# An antibody Fv against an archaeal DUF3227 protein

A loop glutamate, held by hydrogen bonds and a salt bridge from the antibody's heavy chain, was the most distinctive residue of this site. It belonged to the target, a DUF3227 domain-containing protein (possibly just one domain of it) from Candidatus Bathyarchaeota archaeon. None of the binders was made or assayed, so all structures and binding effects here are predictions.

Target sequence: MTETEELFNNILIEAIDEGLLILSESGREVVYFHLHNFYGLKKEDIPKNLVTFLNCIRKIFGSGAFVIEKSIIRTLYKKIGLEFSEKEEYDFIKCLDALKEHFRKGL

Starting design: VH: QVQLVQSGAEVKKPGSSVKVSCKASGYTFTDGSMNWVRQAPGQGLEWMGRVKPKDGETDYAEKFKKRVTITADKSTSTAYMELSSLRSEDTAVYYCARPPGNRTYLAYWGQGTLVTVSS VL: EIVLTQSPDFQSVTPKEKVTITCSANSAIYFVYWYQQKPDQSPKLWVHGLNRLESGVPSRFSGSGSGTDFTLTINSLEAEDAATYYCHHANDIPQTFGGGTKVEIK

This is the structural model for those sequences.
């Protein structure tokens, strides 16, 4: 894993951590607990297991997962210096993959 | 190549409004935002707000939110900043500035428009 | 609101000496942007990202820092580097600039 990729993954973990705060601090911790205990996924490993993370979020929150997904994407955009558009729809996996590639190319 | 050309200097009385234009060329106008930054004489740079020409979405600094309106006209590739209820402390050079694409660093700047507010 | 505090406000420096300008944020961010402004001119983007010099910026300039503390360094000051330098962040709304550092040739 390159130094740039490691930096992006750290930023992504912070964006997830911060983006989940729309659930409150305790709500965020419940999500991490659920990921670990039912999906075997530690917070540090989320960047390499985004589909598993997304499946977990969608199972817990149903249609409400979209709000969480967008909160994470908004936070990540801010942290890597990109303009976020509230009026656009975002596909979580496609968006994060594109941002990773953007970060790798355009640091 | 990107160019941002602003309207000319203005002298205004307190309580009036000013509308500064910024004509853009050399890029797809709907790609990214147009930002407005002012600089009072002898002072630093102060971000006022931005508009995204694609859909008209705006963000304003709280300090200006009640007095500023930032708009974009896609048909003329021109952005506008209107500041109302002018006061003497609004005397400044007003710049339009934009990033490349959806970045946030302001790579391109207009020449500046001096707005003088005096009685 | 993220406040950027630049230091010093002013430096008068002998040619060929090193110039260091600091920019401190009141909240952690990953990077700031740097602008150079000469009298009666628009600001010019100088450094962005993690240390990306704009085209035409001499290699004697470099940016560094993370978290809350950022620096712009001129390793060996040249006469044409006399200007005011501003740091800037776009991490949150509002975007903000540092107060500026004026650099003069002694």

Binder residues are marked HC (heavy chain) or LC (light chain) and numbered sequentially along each chain, not by an antibody scheme. Unmarked residues are the target's.

The glutamate, E83, was met by HC S33, HC R50 and the backbone of HC N102. HC T104 held nearby G81 and L82, while CDR-H2 followed the loop from F84 to E88. The light chain covered helical residues, including L7, I11, E14, K79 and I80. Each variant was built on and compared with the reference, the best design up to that point.

## HC G32K and LC G49K

This variant was predicted to bind worse. HC G32 had only grazed E83, and its lysine replacement found no stable partner. LC K49 reached further than glycine, packing against L107 and hydrogen bonding to its backbone. LC F31 traded G81 for F103, and HC R103 left H102. Either lysine could have caused the decline.

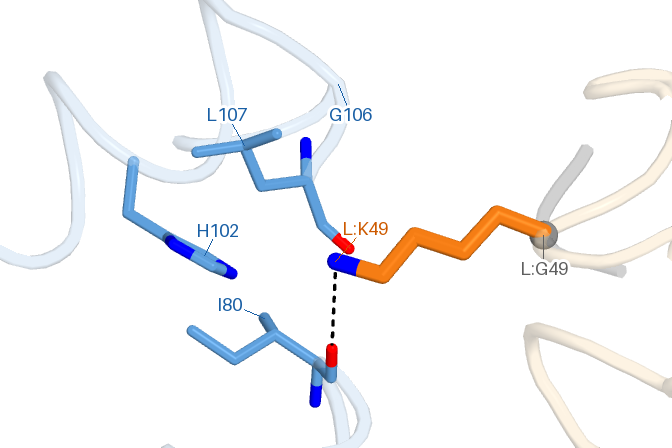
LC G49K near the target's H102, G106 and L107, with the old side chain gray, the new one orange and target residues blue. Only one of the repeated predictions is pictured each time, with dashes for its possible hydrogen bonds; the discussion ignores those that don't recur across predictions.

## HC N35T and LC L50F

These mutations were predicted to be harmless, with no real gain. HC position 35 had no lasting target contact either way. LC F50 exchanged leucine's contact with L7 for a hydrophobic patch of I11, I80 and F103, and LC Y30 gained a hydrogen bond to E18. Heavy-chain losses, including the backbone bond from HC S33 to E83, may have offset these additions.

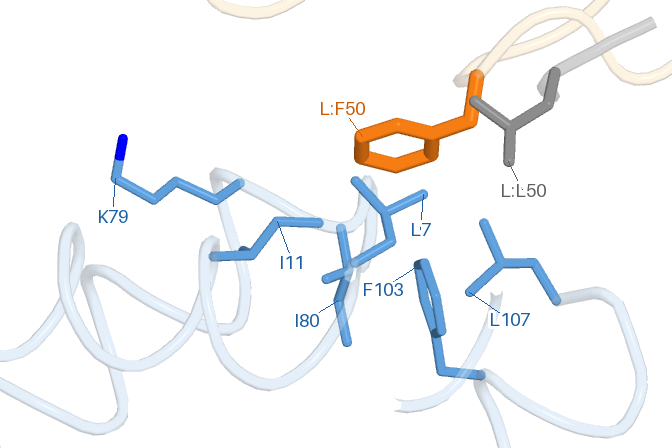
LC L50F with the target's L7, I11, I80 and F103.

## LC Y30F/F31G

The predicted effect was negative. LC Y30 had lain against L7, I11, E14 and K79 and hydrogen bonded to E14. Phenylalanine, lacking the hydroxyl, lost that bond and rested on I11, K79 and I80. Glycine at LC 31 gave up the ring's packing on I80 and G81. Both losses were plausible causes.

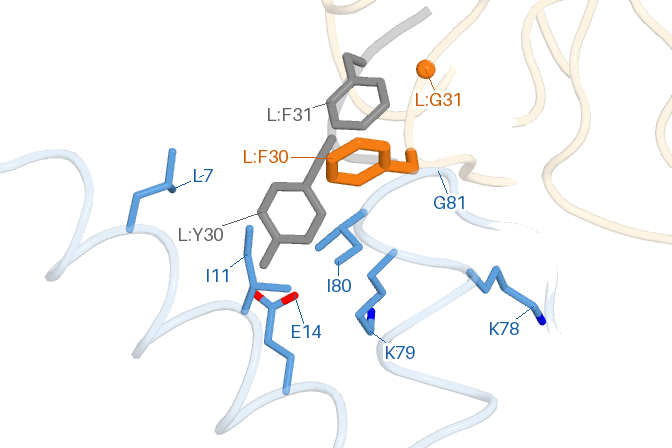
LC Y30F/F31G with the target's I11, E14, I80 and G81.

## HC T104M

Methionine here was predicted to impair binding. Threonine had packed on G81 and L82, hydrogen bonding to the G81 backbone through both its main chain and its side chain. Methionine touched G81 and E83 without those bonds. HC S33 also lost its hold on E83, and HC K52 switched from the F84 backbone to a salt bridge with E83. The short, hydroxyl-bearing threonine thus appeared to help position its neighbors.

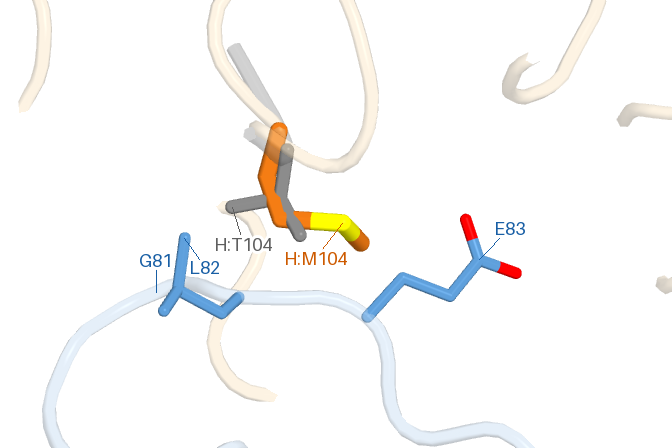
HC T104M beside the target's G81, L82 and E83.

## HC S33Q/E57V

The pair was predicted to be harmful. HC Q33 still hydrogen bonded to E83 but lacked serine's backbone bond. Valine at HC 57 could not replace glutamate's hydrogen bonds to S85 and the E86 backbone. The salt bridge from HC K54 to E88 also disappeared, suggesting a looser grip along the loop.

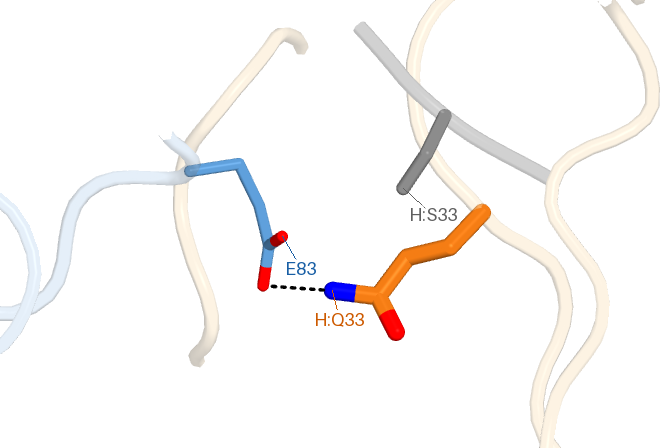
HC S33Q beside the target's E83.

## HC E57K

This charge reversal was predicted to bind worse. Lysine made no persistent target contact, and HC D55 stopped packing against K87. A carboxylate can accept hydrogen bonds from a serine hydroxyl and a backbone amide, whereas lysine's side chain cannot. That difference probably explained the loss at S85 and E86, and applied to valine too.

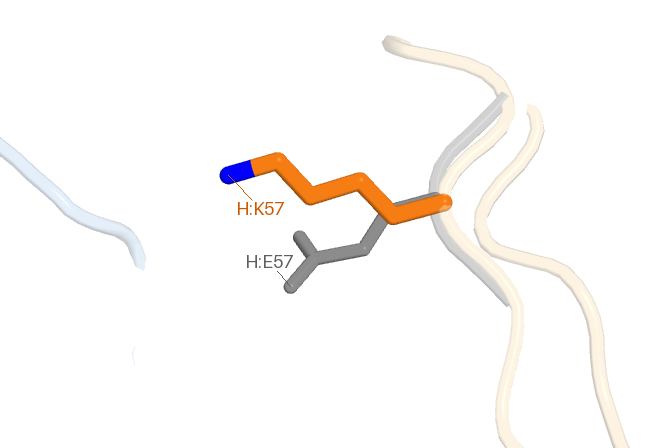
HC E57K, with the old binder superimposed on the new pose and no target residue near enough to draw.

## HC T104I and LC N91T

The predicted effect was strongly negative. Previously, HC T104 had bonded to G81, while LC N91 had only skimmed K78 and K79. The variant's placement on the target was too uncertain to read new contacts. Isoleucine keeps threonine's branching but lacks its hydroxyl, which made it a suspect, though not a proven one.

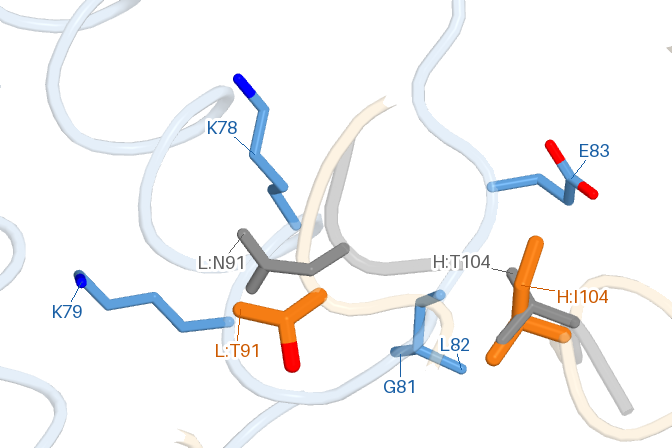
HC T104I and LC N91T with the target's K78, K79, G81 and L82.

## HC T104A and LC Y30L

Together these were predicted to impair binding. HC A104 kept the main-chain bond and packing with G81 but lost the side-chain bond and the contact with L82. LC L30 retained only I11 from tyrosine's partners. Each mutation removed a hydrogen-bonding hydroxyl, and their costs could not be separated.

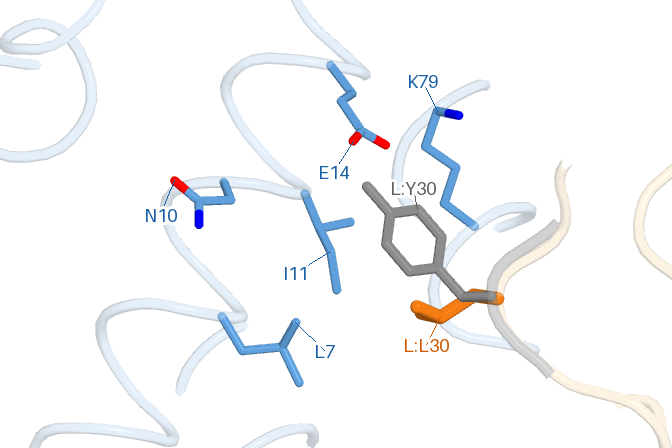
LC Y30L near the target's L7, I11, E14 and K79.

## HC S33V and LC D92R

This variant was predicted to bind far worse. HC S33 had bonded to E83, and LC D92 had been at the fringe of K78. No reliable binding arrangement emerged, so any explanation was tentative. Valine has no hydroxyl to offer E83, and arginine might have been repelled by K78.

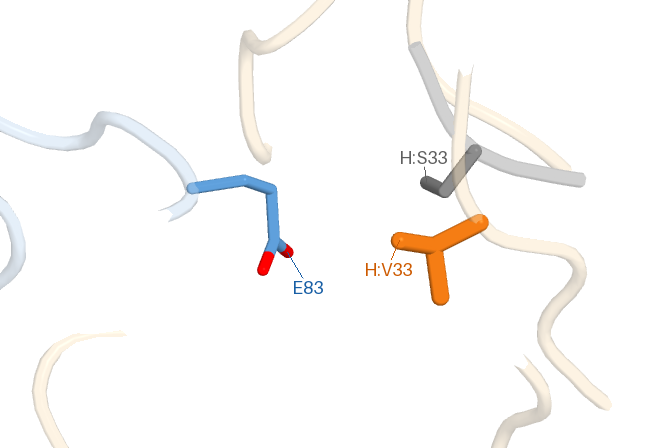
HC S33V next to the target's E83.

## LC G49Y/L50R

These mutations were predicted to improve binding, and the variant became the reference. LC Y49 packed against L107, which glycine had scarcely reached. LC R50 kept leucine's contact with L7, presumably through its aliphatic stem, and LC F31 shifted from G81 to F103. Added nonpolar contact may have helped, but the earlier lysine at LC 49 had also reached L107 in a variant that fared worse. Neither mutation could be credited alone.

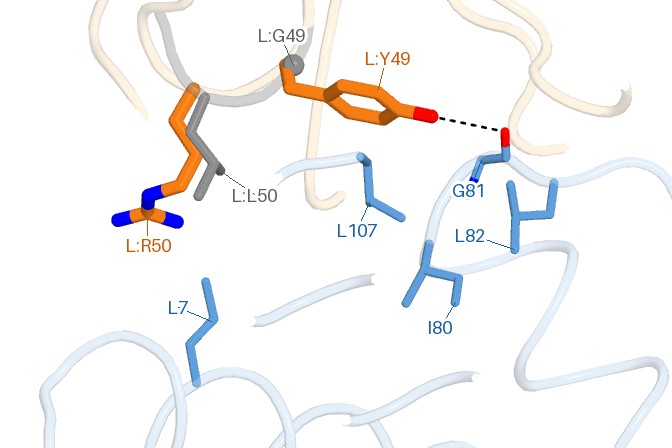
LC G49Y/L50R with the target's L7, I80 and L107.

## LC Y30H

Histidine was predicted to be helpful and was carried forward. It preserved tyrosine's hydrogen bond to E14 and packing on I11, while giving up the packing on L7, E14 and K79. A smaller polar ring may have fitted more comfortably, but the contacts alone did not explain the gain.

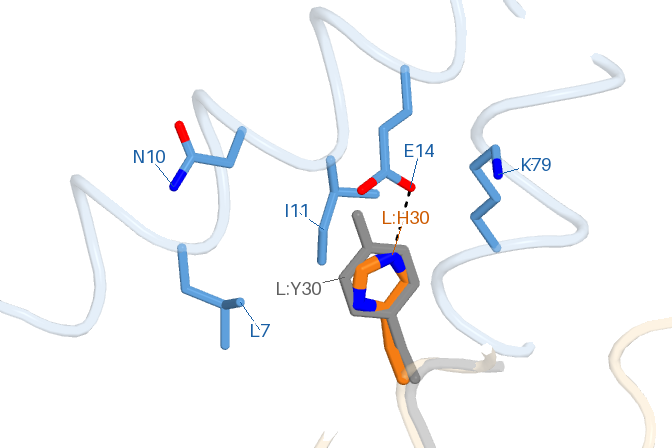
LC Y30H near the target's L7, I11, E14 and K79.

## HC D55W and LC N91R

The predicted effect was positive, and both mutations joined the reference. HC W55 packed against K87, as aspartate had, and added a hydrogen bond to E88. LC R91 went beyond asparagine's glancing contacts to form a salt bridge with E18 and pack on K79, despite their like charges. HC E57 also recovered its bonds to S85 and E86, which had lapsed in the preceding reference. The benefit could have come from either chain.

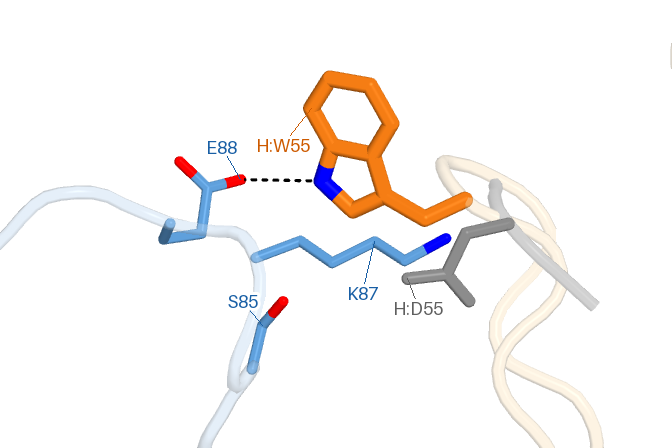
HC D55W beside the target's S85, K87 and E88.

## HC N102R and LC R91K

Predicted binding was essentially unchanged, so the reference stayed. HC R102 kept the main-chain bond to E83 and added a salt bridge to E88. LC K91 lost arginine's bridge to E18 and packing on K79, yet remained near that lysine's positive charge. HC R50 also lost its bridge to E83. The gains and losses may have cancelled.

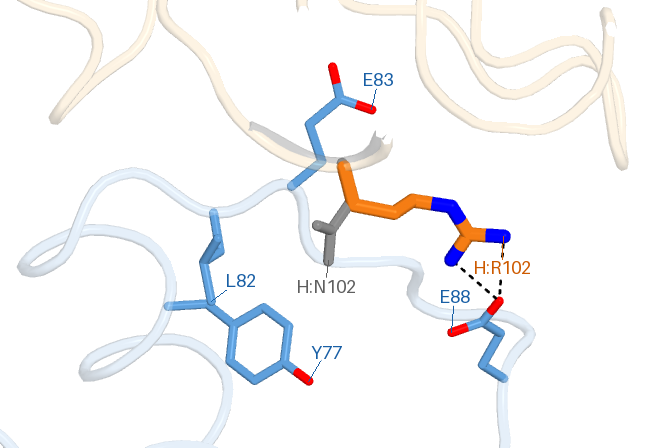
HC N102R with the target's L82, E83 and E88.

## HC T104Y and LC H30M

This combination was predicted to be very harmful. HC Y104 lay against G81, L82 and E83 without threonine's hydrogen bonds. As with methionine at that position, HC S33 released E83 and HC K52 moved onto it from F84, suggesting that bulk disturbed the network. LC M30 packed on I11 and K79 but lost histidine's bond to E14.

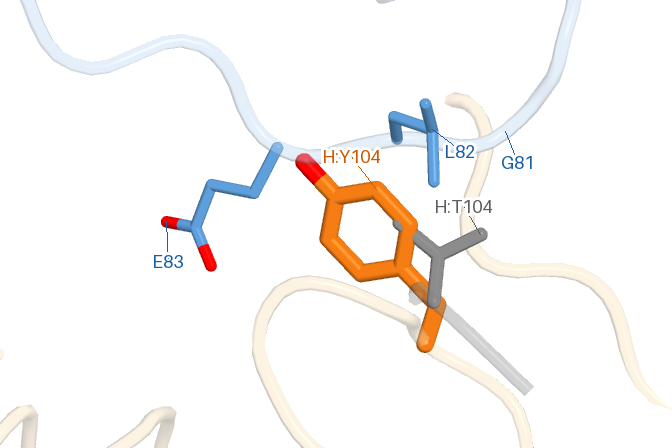
HC T104Y against the target's G81, L82 and E83.

## HC S33K and LC H30N

The variant was predicted to bind much worse. HC K33 replaced serine's hydrogen bonds to E83 with packing and a salt bridge. HC K52, HC K54 and HC E57 lost their links to F84, E88 and S85, respectively, despite new salt bridges elsewhere. LC N30 still bonded to E14 but exchanged I11 for K79. The long lysine may have displaced the loop, although asparagine could have shared the blame.

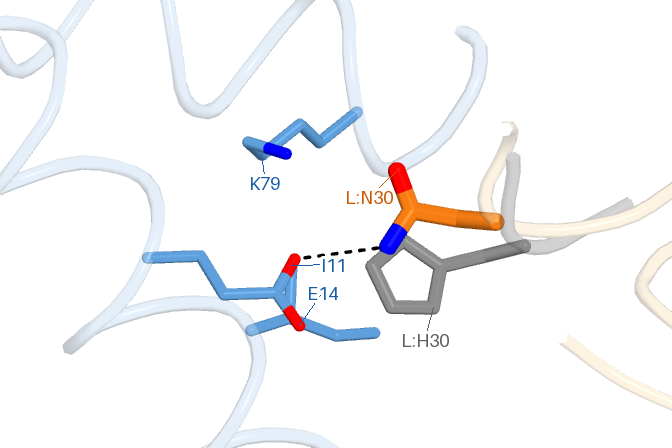
LC H30N near the target's I11, E14 and K79.

## The final design

The best design combined HC D55W with LC Y30H/G49Y/L50R/N91R. It was predicted to bind far better than the start, with a confidently modelled interface.

Final sequence: VH: QVQLVQSGAEVKKPGSSVKVSCKASGYTFTDGSMNWVRQAPGQGLEWMGRVKPKWGETDYAEKFKKRVTITADKSTSTAYMELSSLRSEDTAVYYCARPPGNRTYLAYWGQGTLVTVSS VL: EIVLTQSPDFQSVTPKEKVTITCSANSAIHFVYWYQQKPDQSPKLWVHYRNRLESGVPSRFSGSGSGTDFTLTINSLEAEDAATYYCHHARDIPQTFGGGTKVEIK

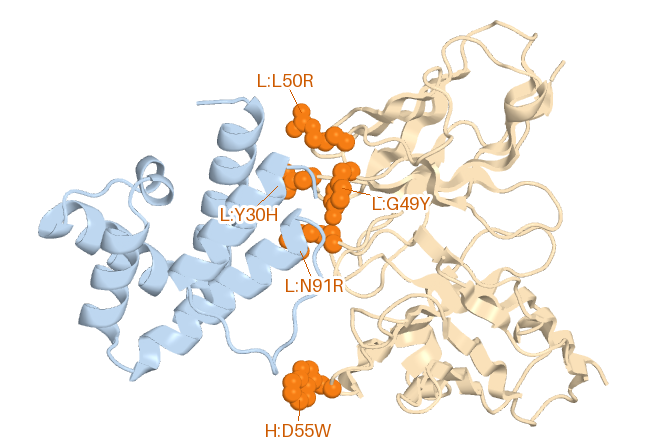
The final complex, with the target pale blue, the binder pale orange and side chains that differ from the start shown as orange spheres.

## What this target wants from a binder

The predictions favored keeping the polar grip on the loop from G81 to E88. That meant small hydroxyl side chains at HC S33 and HC T104, and a hydrogen-bond acceptor at HC E57 for S85 and E86. HC R50 and HC K54 supplied positive partners for E83 and E88, while HC K52 and HC N102 bonded to the loop's backbone.

Around that core, they favored histidine at LC 30 for I11 and E14, and the best design kept LC F31 on I80. With support only as pairs, they also favored LC Y49 and LC R50 against L107 and L7, and HC W55 at K87 and E88 with LC R91 reaching E18.

The changes to avoid were bulky or nonpolar replacements at HC 33 and HC 104, loss of the carboxylate at HC 57, and side chains at LC 30 unable to bond to E14, though many were tried only alongside another mutation. New salt bridges did not rescue predicted binding when the loop's hydrogen bonds were lost.